Researcher: The target is a HEAT repeat domain-containing protein: MPNKTDKEIFTEIRAITKDKAQWNTAIDDVAAKLGDRYSTAVKAKALWLLGEMGLQYPLSVQPYIEQIAGYLQNDNPKLRERSVNALGRIGRANKDLILPYFDTMMNMRSDTAEAVRLAFVWACENIATNASELFCDKLEMFYELISDKGERVRIEAPEMFRVMGKRLPHSVEPYLKKLERFAEYDVHPVVRIHTSGAIRITKRALEESKNAANE

The starting minibinder is: MTEEEKRQLLLVIKLAIQRNGRSFAEGSLSEESLLEAAEDAVELSDGEPSVEAVFAELREALADEDGVSEELLDRLEADSRQYLRERFGLS

The two are predicted to dock like this:
């Protein structure tokens, strides 16, 4: 059995990352790094790359999705963070592959770790990019996250409204007046910037829908 | 570079990415992918990495990535310096 160090494994993973043409044939090797003998740091790196590989080759990652999802409830928040992020990337490419884990992912909106709640929002942004319909009745949870105790979560939550506003603007329309409070008065300038952007893109999408109907 | 200083540097880079990150959400490069590159840059920096040193490594690592312009990298570096000064009194 090769006794590679973490540094040697990171170097190997980095080489794979830079050569996307080999990803489809490298997936099995990367997934092997989820084995129990590997450190948390190695597993975290492998989870991240499997997500990226799954965006490009979702069906090739499919045999490993249950194993990836097994980390969603892991004791270590870094592994929870990386697993939900990976499923978000995979779900961006193919929502059906992550649907069995979707409810578990939604529960992560209240994870104790800020980094996990942030990765949850990122995962939802990824999935909503090509499957916005999954979130049409879930926007209240992201509205609540704009007031999250975690700064990075508050910064990011309005971006989910931008993603949904571009793709399914009528689902965001009922929130526009409430979002104006954050865009105008939130103490955090980035929350104001991101919320203003979400409002603007939603209004543009509503106007474009109206113009398309008139042609 | 102490472990605390590394954590502070990574935090300010993460905040800068999030501030400017909406440009990534529509392409293939994720904010997490950019953060992974930043973590690698900090780990691979010899001696005492600075914002400048990390961004030199980051520019080289991302030279071939679509969706990452020199203007974006300049903005991220400037915002990182501003956050580092404002939040931690570091330069």
């Amino acid at each position: 059995m090769p006794n590679k160090t973490d540094k040697e494994i990171f170097t190997e993973i980095r080489a794979i990352t830079k050569d996307k043409a080999q990803w489809n044939t490298a997936i099995d090797d990367v997934a092997a790094k989820l084995g129990d003998r590997y450190s948390t740091a190695v597993k975290a790196k492998a989870l991240w790359l499997l997500g990226e590989m799954g965006l490009q080759y979702p069906l090739s990652v499919q045999p490993y999705i249950e194993q990836i999802a097994g980390y969603l409830q892991n004791d270590n928040p870094k592994l929870r963070e990386r697993s939900v992020n990976a499923l978000g990337r995979i779900g961006r490419a193919n929502k059906d592959l992550i649907l069995p884990y979707f409810d578990t992912m939604m529960n992560m909106r209240s994870d104790t770790a800020e980094a996990v709640r942030l990765a949850f929002v990122w995962a939802c942004e990824n999935i909503a990019t090509n499957a916005s319909e999954l979130f049409c009745d879930k926007l209240e949870m992201f509205y609540e996250l704009i007031s999250d105790k975690g700064e990075r979560v508050r910064i990011e939550a309005p971006e989910m409204f931008r993603v949904m506003g571009k793709r399914l603007p009528h689902s965001v329309e009922p929130y526009l007046k409430k979002l104006e409070r954050f865009a105008e008065y939130d103490v955090h300038p980035v929350v104001r910037i991101h919320t203003s952007g979400a409002i603007r893109i939603t209004k543009r999408a509503l106007e474009e829908s109206k113009n398309a109907a008139n042609e | 570079m102490t472990e605390e200083e590394k954590r502070q540097l990574l935090l300010v880079i993460k905040l800068a990415i999030q501030r400017n990150g909406r440009s990534f959400a529509e392409g293939s490069l994720s904010e997490e992918s950019l953060l992974e590159a930043a973590e690698d840059a900090v780990e691979l920096s010899d001696g005492e990495p600075s914002v400048e040193a990390v961004f030199a490594e980051l520019r080289e690592a991302l030279a071939d990535e679509d969706g990452v312009s020199e203007e974006l990298l300049d903005r991220l570096e400037a915002d990182s310096r501003q956050y580092l000064r404002e939040r931690f009194g570091l330069s």

Modeller: All structures and outcomes here are computed predictions, with no laboratory measurement behind them.

Researcher: The first step is R22->H + E26->D + S45->V. Binder R22, on helix 1, rests against target R162 and hydrogen-bonds to H194. Loop residue E26 pairs with target R162, K166 and R167, while binder S45 has no stable contact. What happens?

Modeller: Predicted binding is stronger, so this becomes the incumbent, the design that subsequent replacements build on. H22 only grazes target E159 and R162. D26 keeps the salt bridges to target K166 and R167 and adds a backbone hydrogen bond to R92. V45 stays unengaged. Removing an arginine beside target R162 may ease repulsion, though no replacement is isolated.

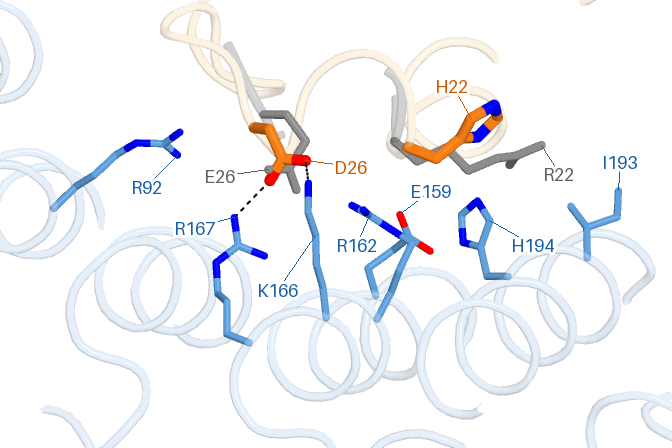
E26->D and R22->H near target R92, R162, K166, R167 and H194, with old side chains gray, new ones orange and target residues blue. Only one of the repeated predictions is pictured each time, with dashes for its possible hydrogen bonds; the description keeps to bonds found in a majority of the models.

Researcher: What about K14->Q + L15->A, on helix 1? K14 lies against the like-charged target R152, and L15 brushes target E151, R152 and I155.

Modeller: Predicted affinity decreases sharply. Q14 hydrogen-bonds to target R152, binder Q18 loses a bond to that arginine, and A15 makes no lasting contact. The leucine may matter more than its light contacts suggest.

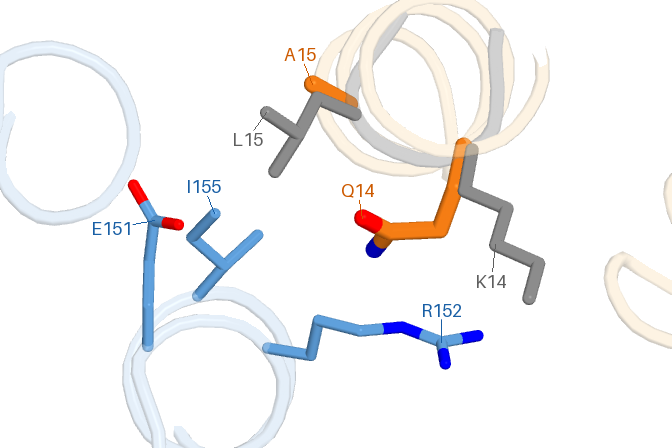
K14->Q and L15->A beside target E151, R152 and I155.

Researcher: Next is Q18->L + D40->Q. Q18 nestles against target L118, R152 and I155 and hydrogen-bonds to R152, E156 and, through its backbone, H194. D40, on helix 2, pairs with target R14 and K45.

Modeller: Predicted binding is far weaker, and the binder cannot be placed reliably. Leucine cannot supply glutamine's side-chain hydrogen bonds, a plausible cause, although the lost charge at binder position 40 could contribute.

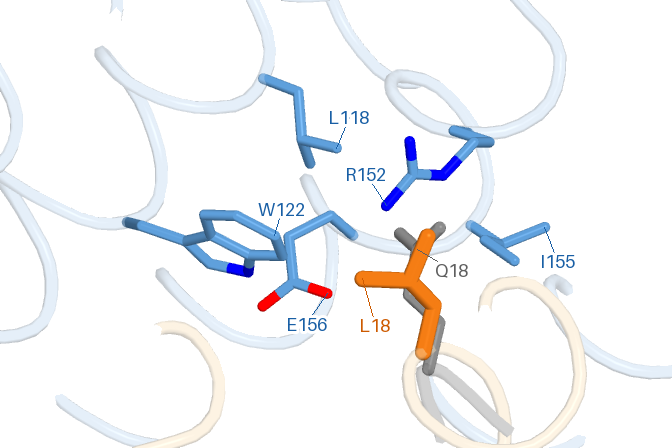
Q18->L laid onto the incumbent's pose, among target L118, W122, R152, I155 and E156.

Researcher: And E32->D + S33->D, on helix 2? E32 forms a salt bridge with target R82, touches N85 and W122, and sits near E81. S33 hydrogen-bonds to target E52.

Modeller: The pair is predicted to be severely damaging, leaving the binding geometry uncertain. D33 might repel target E52, and the shorter D32 might reach its partners poorly.

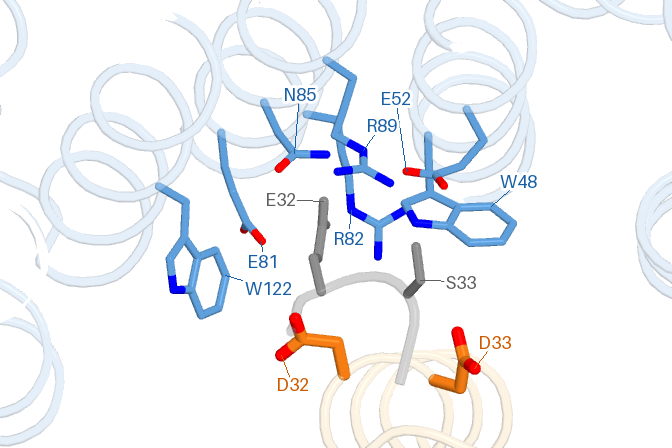
E32->D and S33->D with target E52, E81, R82, N85 and W122.

Researcher: How does E36->N + Y83->F fare? E36 pairs with target K45 and R82 and leans on W48. Y83, on helix 4, skims target V190.

Modeller: Predicted binding is improved, and both replacements enter the incumbent. N36 hydrogen-bonds to target K45 and still meets W48, while F83 settles against target V190. Binder Q18 and S33 also gain contact with target W122 and W48, respectively. Closer packing may outweigh the lost salt bridges, but either replacement could be responsible.

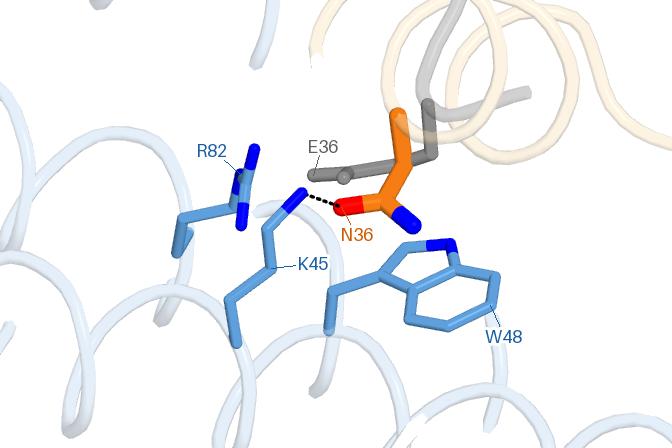
E36->N beside target K45, W48 and R82.

Researcher: Now take L15->Q + D40->R. In this incumbent, L15 contacts target E151 and D40 pairs with target K45.

Modeller: Predicted binding is greatly reduced, with no dependable arrangement to inspect. Arginine would turn an attraction to target K45 into repulsion, and losing the nonpolar L15 may add to the cost.

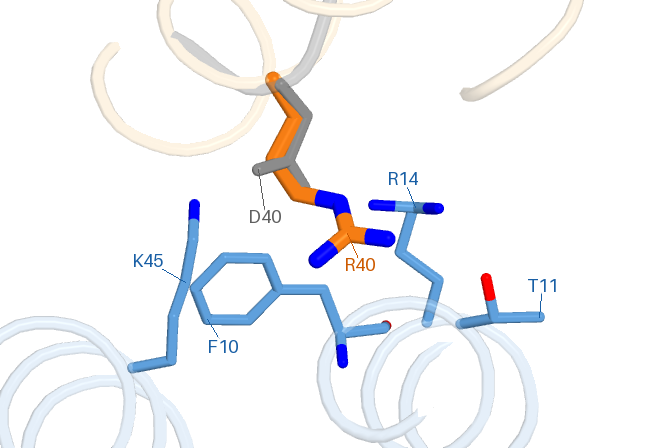
D40->R overlaid on the incumbent's pose, near target F10, T11, R14 and K45.

Researcher: In the loop, what does A25->E + D26->Y do? The backbone of A25 hydrogen-bonds to target R92, which D26 now only grazes.

Modeller: It makes predicted binding much weaker. Neither new residue holds a contact with the target. The loop may no longer sit against target R92, though the contacts do not explain why.

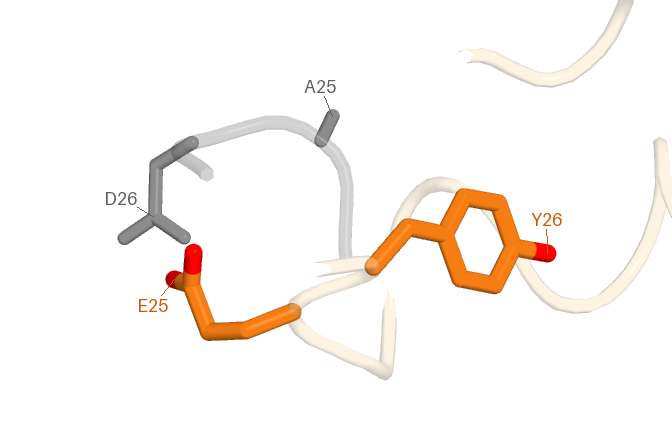
D26->Y and A25->E, with the old binder laid onto the new pose and no target residue close enough to draw.

Researcher: Consider K14->L + D40->P. K14 lies along target R152, and D40 has its salt bridge to target K45.

Modeller: Predicted affinity decreases steeply, and no trustworthy pose emerges. Proline removes the charge and probably distorts helix 2, since it lacks a backbone amide hydrogen. The leucine's share is unknown.

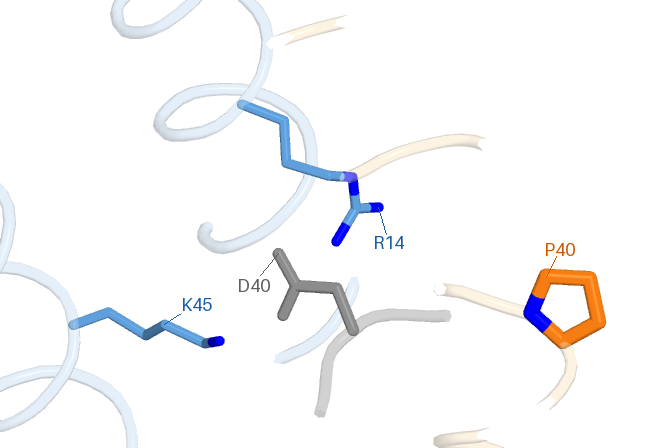
D40->P placed on the incumbent's pose, beside target R14 and K45.

Researcher: What of Q18->M + D26->Q? Q18 hydrogen-bonds to target R152, E156 and H194 amid L118, W122 and I155. D26 lightly touches target R92.

Modeller: This step is predicted to be highly damaging, with the binder's placement unresolved. Methionine, like leucine, offers bulk without an amide. Both results suggest that binder position 18 needs its hydrogen bonds, although neither isolates it.

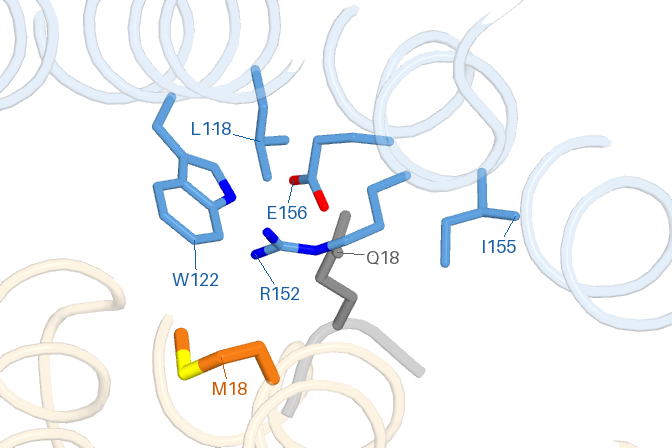
Q18->M superposed on the incumbent's pose, among target L118, W122, R152, I155 and E156.

Researcher: Then K14->I + D26->N + L44->K? K14 contacts target R152, D26 brushes target R92, and L44, on helix 2, has no regular partner.

Modeller: Predicted binding is essentially unchanged, so the incumbent stays. I14 still meets target R152, N26 still brushes target R92, and K44 remains free. Binder Q18 and R19 lose hydrogen bonds to target R152 and H194, respectively, perhaps offset by new packing of binder E32 and N36 against target E81 and R82.

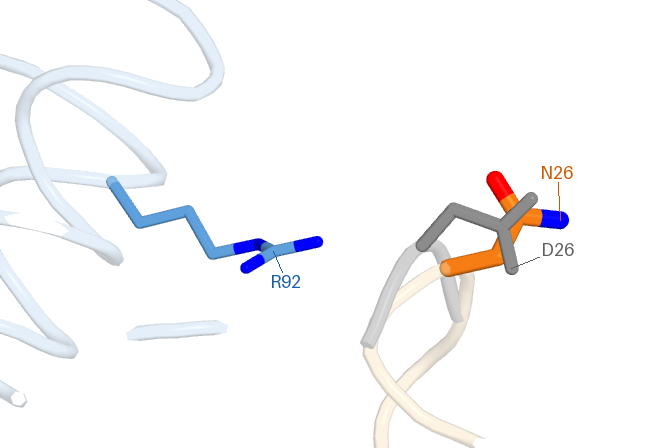
D26->N next to target R92.

Researcher: How about E31->K + L35->Q? Both helix 2 residues rest on target W122. E31 also hydrogen-bonds to it and lies near target E125 and E156.

Modeller: Predicted affinity increases, making this the incumbent. K31 forms salt bridges with target E125 and E156, Q35 hydrogen-bonds to target E81 and R152, and both stay against the tryptophan. Turning repulsion into attraction probably helps, as may the glutamine's bonds.

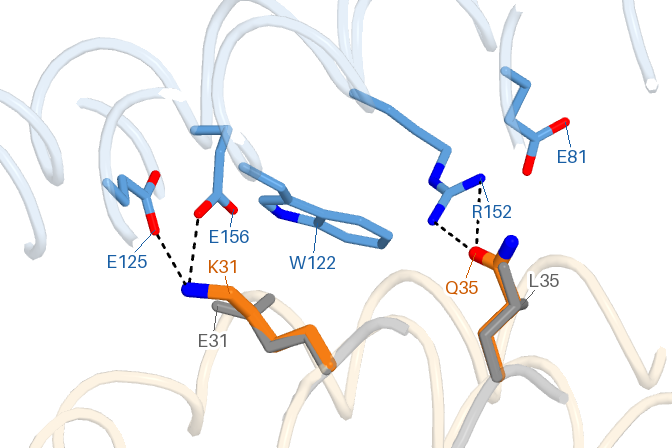
E31->K and L35->Q among target E81, W122, E125, R152 and E156.

Researcher: What follows from K14->A + E39->L + A61->P? K14 touches target R152, E39 pairs with target K78 and R82, and A61, on helix 3, just reaches target K18.

Modeller: Predicted binding is far weaker, and the new contacts cannot be read with confidence. Leucine would forfeit the salt bridges, alanine would offer less packing, and proline could disrupt helix 3. Any of these might be responsible.

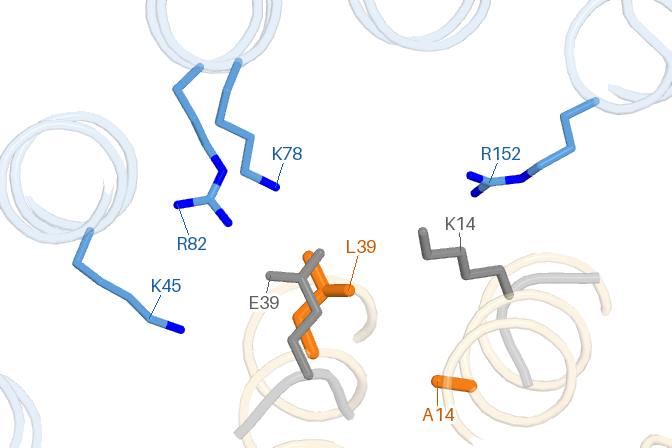
E39->L and K14->A laid onto the incumbent's pose, near target K45, K78, R82 and R152.

Researcher: And H22->N + R87->H? H22 sits against target R162, and R87, on helix 4, forms a salt bridge with target E151.

Modeller: The pair is predicted to be tolerated, but is not carried forward. N22 retains the contact with target R162, and H87 touches and hydrogen-bonds to target E151, while binder Q35 loses its bond to target E81. Keeping the same partners may be enough at the replaced positions.

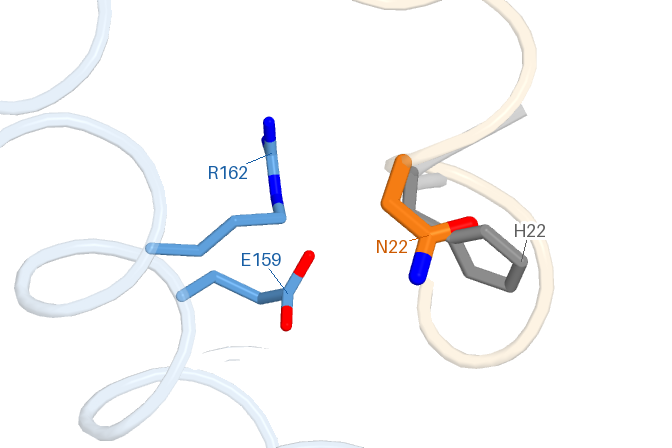
H22->N beside target E159 and R162.

Researcher: Next comes A25->R + S30->Q + N36->R. A25 bonds through its backbone to target R92, loop residue S30 skims target E52 and R89, and N36 engages target K45 and W48.

Modeller: There is a large decrease in predicted affinity, and no reliable pose. The added arginines would sit near target R92 and K45, so charge repulsion or crowding is plausible.

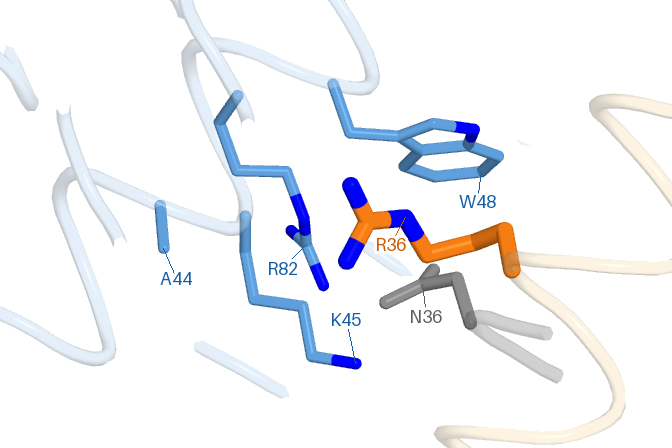
N36->R overlaid on the incumbent's pose, with target A44, K45, W48 and R82.

Researcher: What happens with K14->Y + K31->D? K14 lies against target R152. K31 rests on target W122 and pairs with E125 and E156.

Modeller: Predicted binding is sharply reduced, and the binder's position is uncertain. Aspartate would put negative charge back beside the target's glutamates, consistent with a preference for lysine there. The bulky tyrosine could also interfere.

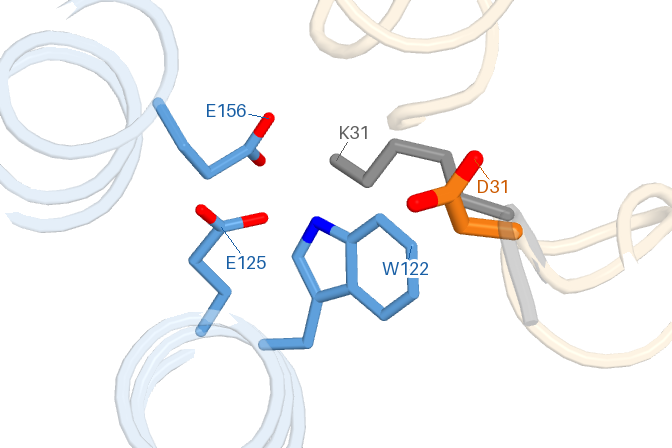
K31->D placed on the incumbent's pose, near target W122, E125 and E156.

Researcher: And D26->S + G27->Q? In this incumbent, D26 forms salt bridges with target K166 and R167, and its backbone bonds to R92. Binder G27 grazes target R92.

Modeller: Predicted binding is about the same, and the incumbent stands. S26 only brushes target R89 and R92, and binder A25 loses its backbone bond. Q27 may compensate by meeting target L55 and bonding through its backbone to R89.

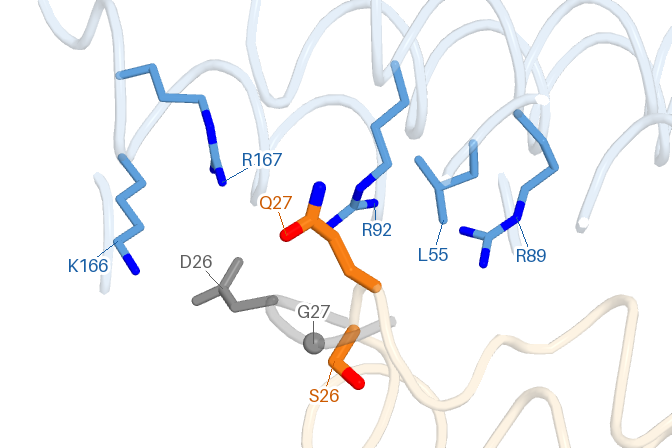
D26->S and G27->Q with target L55, R89, R92, K166 and R167.

Researcher: Which design ranks highest overall?

Modeller: The one carrying R22->H + E26->D + E31->K + L35->Q + E36->N + S45->V + Y83->F. Its interface is confidently modelled, and its predicted binding is far stronger than the starting design's.

Its sequence is: MTEEEKRQLLLVIKLAIQRNGHSFADGSLSKESLQNAAEDAVELVDGEPSVEAVFAELREALADEDGVSEELLDRLEADSRQFLRERFGLS

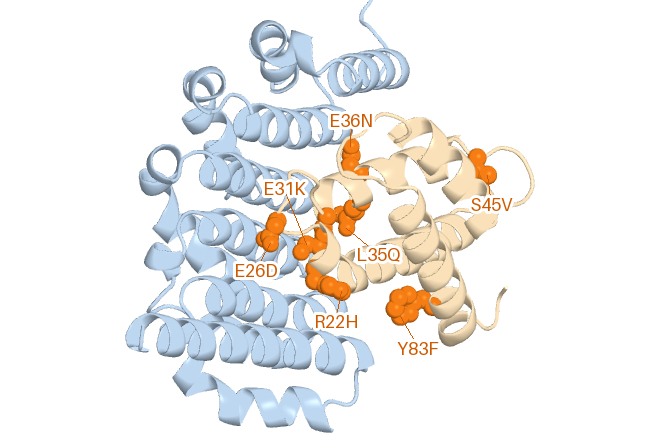
The whole final complex, with the target pale blue, the binder pale orange and side chains that differ from the start as orange spheres.

Researcher: What does this target want from a binder?

Modeller: The predictions favor glutamine at binder position 18, hydrogen-bonding to target R152 and E156 while fitting against L118, W122 and I155. Around target W122, they favor lysine at binder position 31, facing target E125 and E156, together with glutamine at 35.

Along helix 2, the preferred pattern is E32 against target N85 and W122, a small neutral S33 by target E52, and N36 by target K45 and W48. Acidic residues at 39 and 40 complement target K78, R82 and K45. The better designs also retain binder L15 and A25, whereas positions 14, 22, 26, 27 and 87 accept some alternatives.

The predictions argue against nonpolar replacements at binder position 18, acids at 31 or 33, arginine at 36 or 40, large charged residues at 25, and proline within helices. Because every step combines replacements, each of these single-position preferences remains an inference.